Researcher: The target is the anti-sigma-B factor antagonist of Staphylococcus aureus: MNLNIETTTQDKFYEVKVGGELDVYTVPELEEVLTPMRQDGTRDIYVNLENVSYMDSTGLGLFVGTLKALNQNDKELYILGVSDRIGRLFEITGLKDLMHVNEGTEVE

The starting design is an antibody Fv: VH: EVQLVESGGGLVKPGGSLRLSCAASGFYIEVDNMHWVRQTPEKRLEWVATIRGVDGTTYFPDSVKGRFTISRDNAKNSLYLQMNSLRAEDTAVYYCARLLAGYEDYGFNEQDVWGQGTTVTVSS VL: DIVMTQTPLSLSVTPGQPASISCKSSQRTLPVSRYEFFNWYLQKPGQSPQLLIYYASRRASGVPDRFSGSGSGTDFTLKISRVEAEDVGVYYCMQFRPYTYTFGGGTKVEIK

The two are predicted to dock like this:
Amino acid sequence: MNLNIETTTQDKFYEVKVGGELDVYTVPELEEVLTPMRQDGTRDIYVNLENVSYMDSTGLGLFVGTLKALNQNDKELYILGVSDRIGRLFEITGLKDLMHVNEGTEVE
Amino acid sequence: EVQLVESGGGLVKPGGSLRLSCAASGFYIEVDNMHWVRQTPEKRLEWVATIRGVDGTTYFPDSVKGRFTISRDNAKNSLYLQMNSLRAEDTAVYYCARLLAGYEDYGFNEQDVWGQGTTVTVSS
Amino acid sequence: DIVMTQTPLSLSVTPGQPASISCKSSQRTLPVSRYEFFNWYLQKPGQSPQLLIYYASRRASGVPDRFSGSGSGTDFTLKISRVEAEDVGVYYCMQFRPYTYTFGGGTKVEIK
């Protein structure tokens, strides 16, 4: 039921590494972390999903809400470490057209 | 617009079987968790099945476990409830539902979605 | 086996007056979580249930601010600060555990 969340503040971006399952029971915990970052208007956000074993629409919804908040301040959301299965969720919903989704784990 | 439309309800004798269908539109059941919830004649709401669209994992209360099966067809964006060994107490309006919504269009949506329901009557 | 008990079973309210509905659960769903996995629903006459409150205290989209939810652990309350004619129907609480769900028995709200 709990996520493993590690955050790092860099000069130009936040890095957020997530482990576990992203669903209705865990998304509030990640939302609590992302909300101040997406509202402060100072940095892009990189979310690394390489250790996420499950994600559904509640996780996708959180990332869309985070993207919208970031874009109001001309900042971007980057999703890293996407497995084939999780990448399919972004593909099915068309979200790869709206945000930067990458199977790699490196910040570019 | 997000919609769920149930079908397949009817009159069936005890011990019989019935298959309910639910057509989803406006979102992808493959990325969501989908549910069946029934409302008895006494107006009680009872959850009867969950399927996780992403991996197909299913959950049931003891009252229907072993008798009911939930499934989906991602290509048709449709959800199914197979009900076997039906009993009089299974008489209810059956709703297809997405409880605690995750996603609508390209925005975060916190509302759930319910269909209009389909009526199942189990009687001699 | 979770038992959800709603009180009162029915409520007759003068328009403009407040209403309060209690829901008690026999068990807490996730004892280590900071969050309460607890929702309130309204079923208006002739309609499907609709979500009012999720995570115990958050209003769903489009729900007026006269509705508020509170509580923790096993005791939860829904309040309507001023009941209006459109608020009539049956109110249900619901507790959810990992992918399983239990509804309360319902509280019928009517206007005097």

How does it sit?

Modeller: Every structure and outcome here is computed, and none is confirmed by experiment. Numbering is sequential along each chain; binder residues carry VH or VL, and unlabelled residues are the target's.

VH V31, in CDR-H1, rests on a hydrophobic patch of L60, L89, I92 and T93, while CDR-H2 covers Y54. The VL loops surround V24, Y25 and P28. Salt bridges join VH E30 to R88, VH R52 to E21, VL R34 to E32 and VL R58 to E31.

Researcher: What does the first step, VH G102H with VL F96L, do?

Modeller: The CDR-H3 glycine grazes S57, T58 and G61; the CDR-L3 phenylalanine lies against V24 and Y25. Predicted affinity holds level, so the start remains the baseline. Histidine reaches V27 while leucine keeps only Y25, perhaps an even trade.

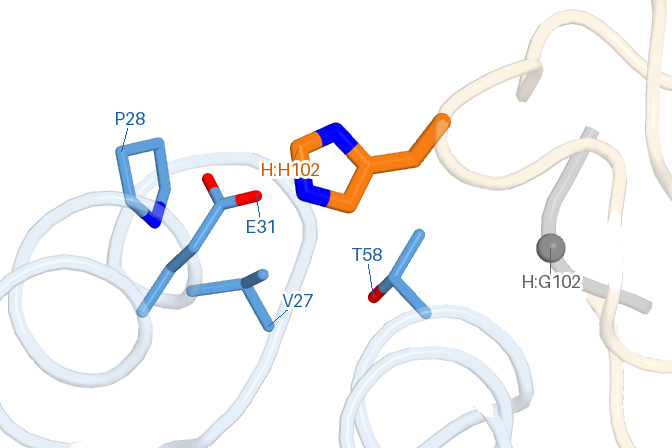
VH G102H near V27, P28, E31 and T58, with the old residue gray, the new orange and the target blue. In every panel, a dashed line is a polar contact in that particular model; the text counts only contacts that most of the models share.

Researcher: And VH V31Q with VH L100Y?

Modeller: The valine occupies the hydrophobic patch, and the CDR-H3 leucine touches V24. The pair is predicted to be neutral and is dropped. The pose shifts: glutamine keeps only L89 of the patch, but its backbone hydrogen bond with Y54 and the tyrosine's bond to Y25 may compensate.

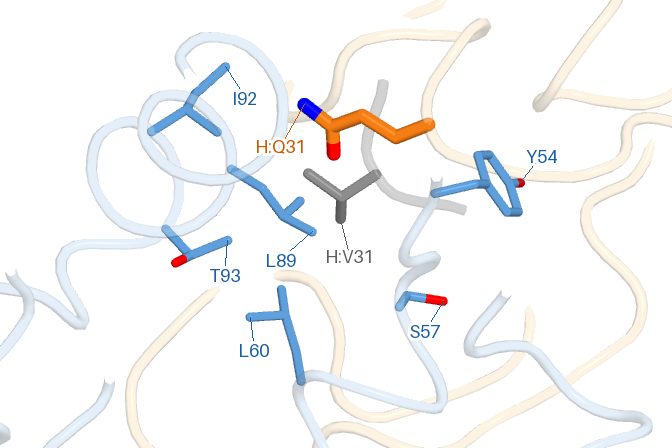
VH V31Q among Y54, L60, L89 and I92.

Researcher: What about VH Y28H with VL L30P?

Modeller: The CDR-H1 tyrosine leans on I92 and T93; the CDR-L1 leucine brushes M1 and Y25. Predicted affinity rises, and both substitutions enter the baseline. Histidine hydrogen-bonds to the I92 backbone, while proline makes no steady contact but may stiffen its loop. Either could be responsible.

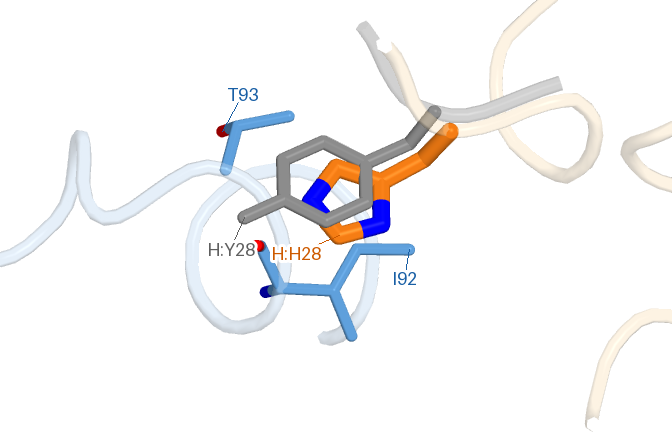
VH Y28H beside I92 and T93.

Researcher: Next, VH N33I with VL P98K?

Modeller: The CDR-H1 asparagine hydrogen-bonds to Y54 and D56; the CDR-L3 proline touches M1 and Y25. There is a slight predicted gain, and both are kept. Isoleucine rests against D56, and lysine makes a backbone hydrogen bond with Y25. Neighbouring VL Y99 settles against D23 and Y25, which may help.

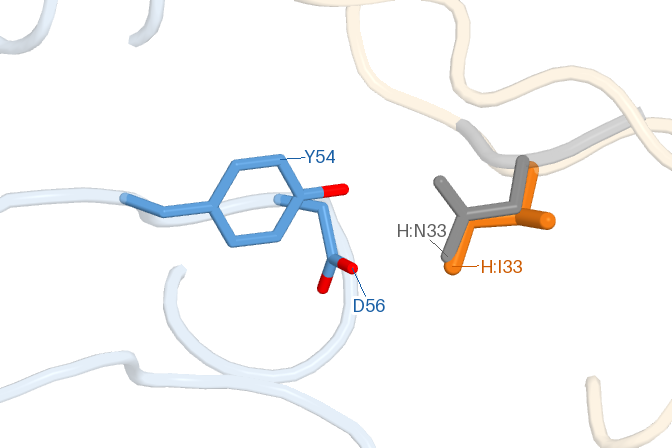
VH N33I beside Y54 and D56.

Researcher: How do VH E110D and VL K98P fare?

Modeller: The CDR-H3 glutamate has no lasting contact, and the lysine has its backbone bond. Predicted affinity is about the same, so the baseline stands. Aspartate also stays clear, and proline touches Y25. The VH R52 salt bridge and the VL Y99 bond to D23 disappear, possibly offset by new CDR-H3 contacts.

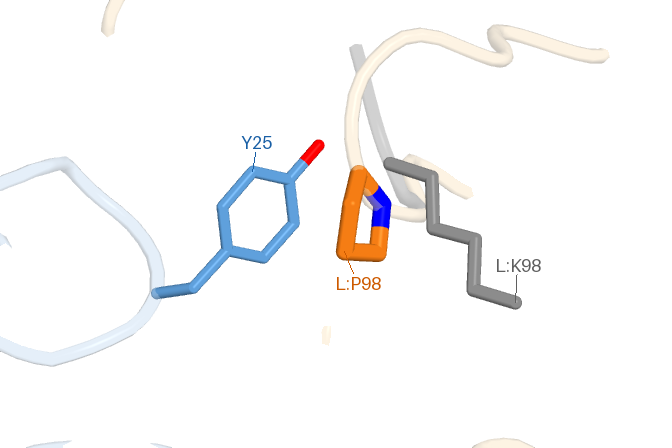
VL K98P beside Y25.

Researcher: And VH F108Y with VL R34Y?

Modeller: The CDR-H3 phenylalanine touches L60; the CDR-L1 arginine pairs with E32. This step is predicted to be neutral, and neither is kept. VH Y108 spreads across V27, E31, T58, G61 and L62, while VL Y34 meets E32 without a charge. Wider packing may balance the lost salt bridge.

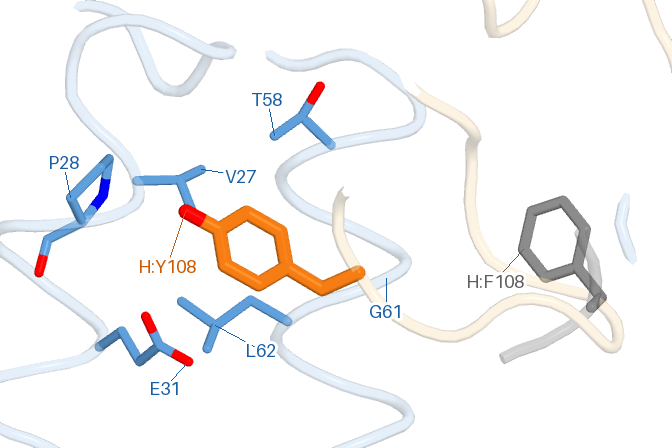
VH F108Y among V27, E31, T58, G61 and L62.

Researcher: What of VH I33P with VL K98P?

Modeller: The isoleucine contacts D56, and the lysine Y25. The modelled interaction hardly changes, leaving the baseline in place. VH P33 still touches D56, and VL P98 meets M1 and Y25, suggesting that neither replaced side chain is essential.

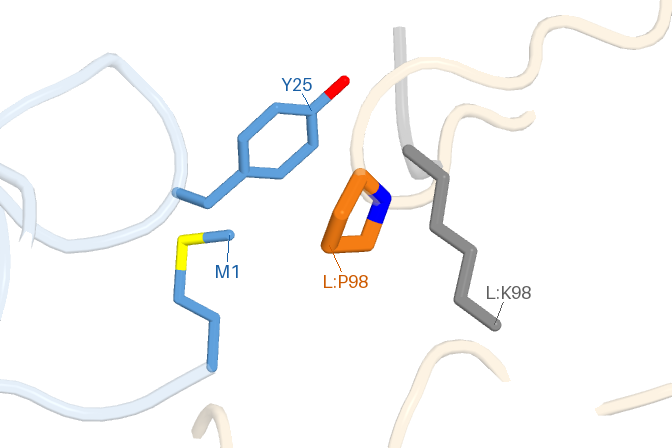
VL K98P beside M1 and Y25.

Researcher: Then VH L100A with VH D105Y?

Modeller: In CDR-H3, the leucine contacts V24 and the aspartate skims G61, V64 and G65. Predicted affinity probably falls, so both are dropped. Alanine loses V24, while tyrosine hydrogen-bonds to S57 and T58 and covers L60. VH V31 loses L60, so the ring may compete with CDR-H1.

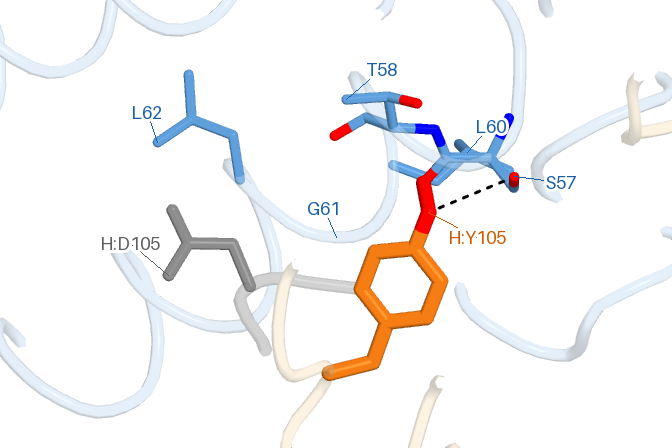
VH D105Y near S57, T58, L60 and G61.

Researcher: What happens with VL R34K and VL Y55M?

Modeller: The arginine pairs with E32; the CDR-L2 tyrosine contacts P28 and hydrogen-bonds to the V24 backbone. No clear predicted gain or loss follows, and the baseline stays. Lysine preserves the salt bridge. Methionine keeps only P28, but VH Y103 picks up V24, perhaps filling in.

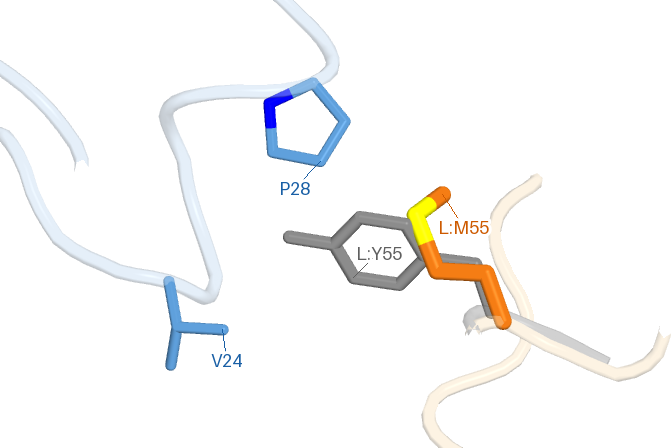
VL Y55M beside V24 and P28.

Researcher: And VH R52M with VL R34Y?

Modeller: These arginines pair with E21 and E32 respectively, and the first also lies against Y54. The predicted loss is large, and both substitutions are rejected. Methionine keeps Y54 and tyrosine keeps E32, but both salt bridges vanish and the pose shifts. Each bridge goes missing in an earlier neutral step, so losing them together may be the problem.

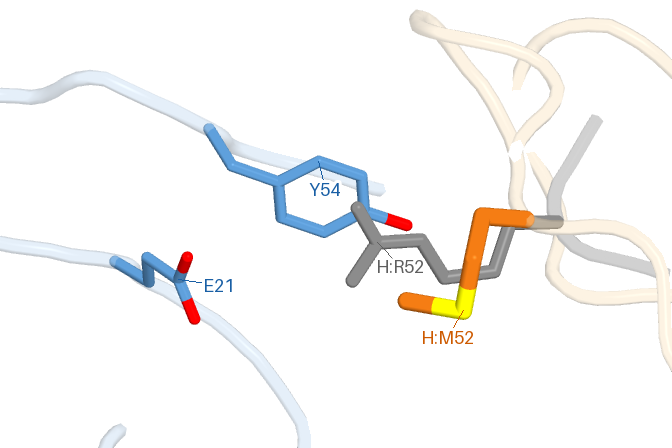
VH R52M beside E21 and Y54.

Researcher: How about VH V31N with VL P30F?

Modeller: The valine sits on its patch, and the proline now touches M1. Predicted affinity falls sharply, so neither is kept. Asparagine retains the backbone bond to S57 but only L89 of the patch; phenylalanine reaches Y25. Lost hydrophobic packing is a plausible cause, though glutamine's similar loss is tolerated in a shifted pose with another partner.

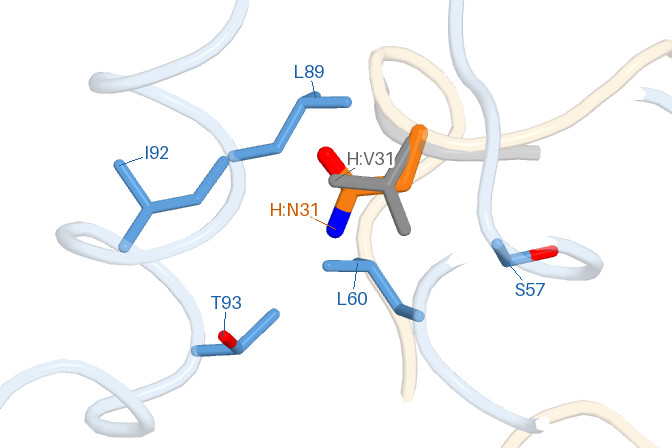
VH V31N among S57, L60, L89, I92 and T93.

Researcher: And VH V31Y with VL F96Y?

Modeller: That replaces the same valine and the phenylalanine on V24 and Y25. The modelled interaction gets weaker, and the baseline stands. VL Y96 keeps both contacts, while VH Y31 holds most of the patch but loses L89. The ring may fit less well there than compact valine.

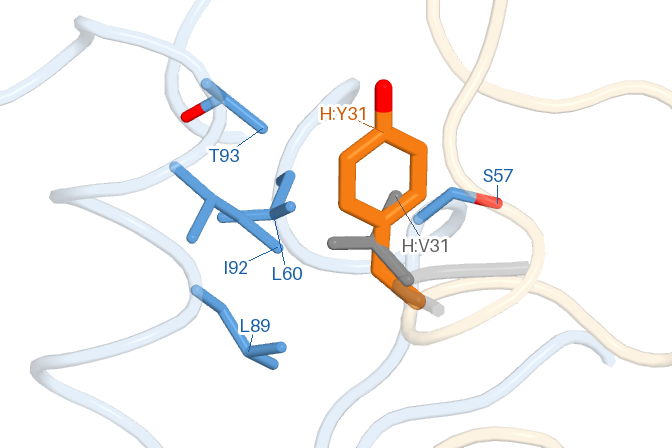
VH V31Y among S57, L60, L89, I92 and T93.

Researcher: What do VH D105Q and VL F37I do?

Modeller: The aspartate skims the helix around V64; the CDR-L1 phenylalanine rests on Y25. The pair is predicted to be deleterious and is discarded. Glutamine hydrogen-bonds to E31, and isoleucine touches V24 and Y25. Losing an aromatic partner for Y25 may matter, as may VH V31 slipping off L60.

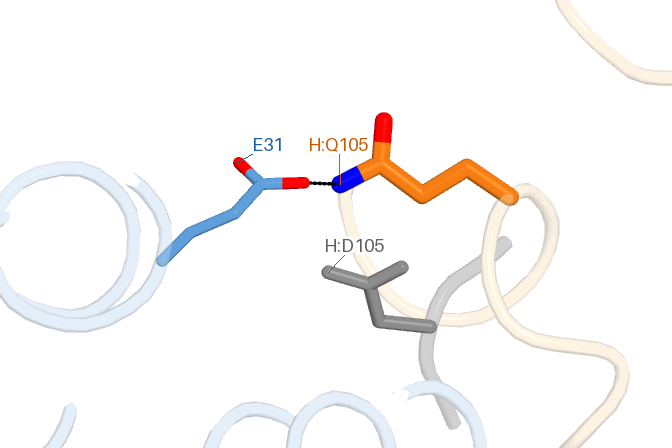
VH D105Q beside E31.

Researcher: Next, VH E30Y with VH D55F?

Modeller: The CDR-H1 glutamate pairs with R88 and touches I92; the CDR-H2 aspartate lies against Y54. The modelled interaction gets much weaker, so both are dropped. Tyrosine contacts L89 and I92, and phenylalanine Y54 and R85. Packing apparently cannot replace negative charge near these target arginines.

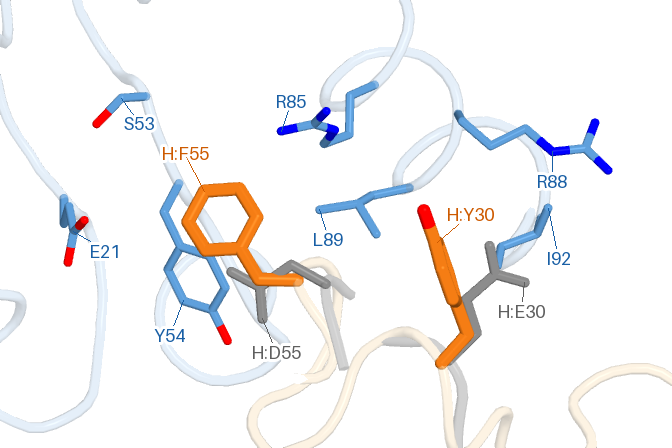
VH E30Y and VH D55F near Y54, R85, R88, L89 and I92.

Researcher: What about VH D32N with VL F96H?

Modeller: The CDR-H1 aspartate hydrogen-bonds to S57, and the phenylalanine contacts V24 and Y25. This step is predicted to be beneficial, and both join the baseline. Asparagine keeps the S57 bond while shedding a negative charge near D56. Histidine keeps the packing and adds a hydrogen bond to Y25. Either could explain the gain.

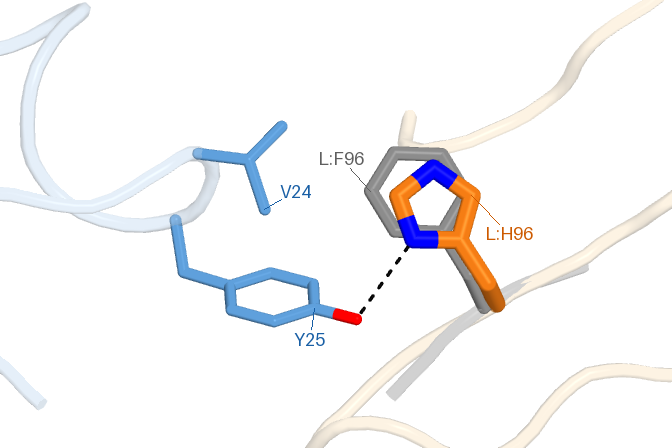
VL F96H beside V24 and Y25.

Researcher: And VL K98P with VL Y99D?

Modeller: The lysine now only grazes Y25; the CDR-L3 tyrosine hydrogen-bonds to D23 and holds Y25 through packing and a backbone bond. Predicted affinity falls steeply, and neither is kept. Proline touches M1 and Y25, but aspartate makes no steady contact, perhaps repelled by D23. Since the proline appears in neutral steps, suspicion falls on VL Y99D.

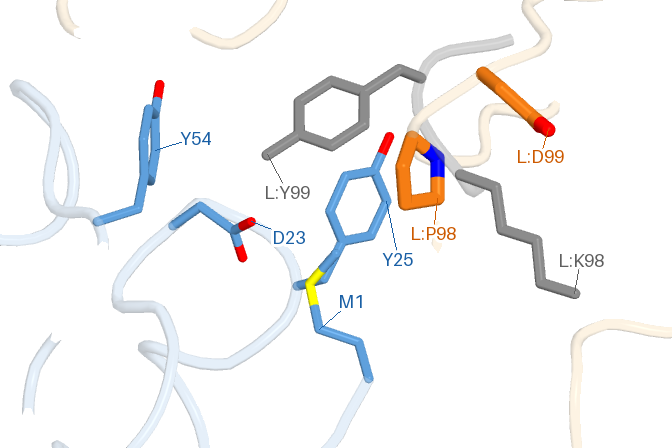
VL Y99D and VL K98P near M1, D23, Y25 and Y54.

Researcher: Which design is best overall?

Modeller: The one carrying VH Y28H, VH D32N, VH N33I, VL L30P, VL F96H and VL P98K. Its predicted affinity is far above the start's, and its interface is modelled with confidence.

Its sequence is: VH: EVQLVESGGGLVKPGGSLRLSCAASGFHIEVNIMHWVRQTPEKRLEWVATIRGVDGTTYFPDSVKGRFTISRDNAKNSLYLQMNSLRAEDTAVYYCARLLAGYEDYGFNEQDVWGQGTTVTVSS VL: DIVMTQTPLSLSVTPGQPASISCKSSQRTPPVSRYEFFNWYLQKPGQSPQLLIYYASRRASGVPDRFSGSGSGTDFTLKISRVEAEDVGVYYCMQHRKYTYTFGGGTKVEIK

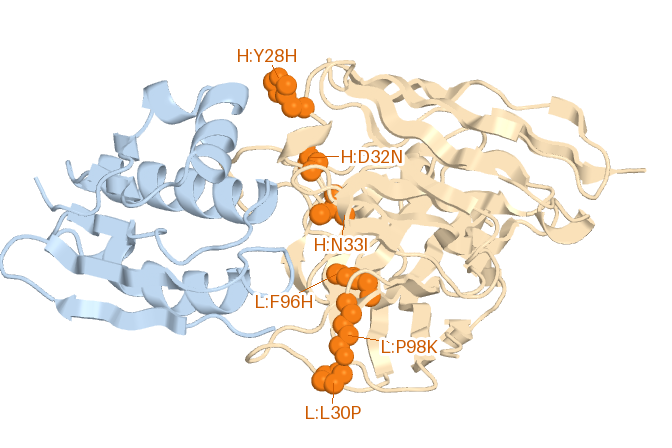
The final complex, with the target pale blue, the binder pale orange and substituted side chains as orange spheres.

Researcher: So what does this target want from a binder?

Modeller: The predictions favor a compact hydrophobic residue, VH V31, on the patch around L60 and L89, with an uncharged hydrogen-bonding neighbour, VH N32, at S57. Around Y25 they favor rings: VL F37, VL H96 and VL Y99, the latter two also offering hydrogen bonds. They also favor complementary charges: VH E30 for R88, VH R52 for E21 and a basic residue at VL 34 for E32.

VH 33 and VL 98 appear tolerant. The predictions disfavor removing both arginines together, swapping the acids at VH 30 and VH 55 for aromatics, placing an acid at VL 99, or putting asparagine or tyrosine at VH 31. Because the substitutions come in pairs, each single-position preference remains an inference.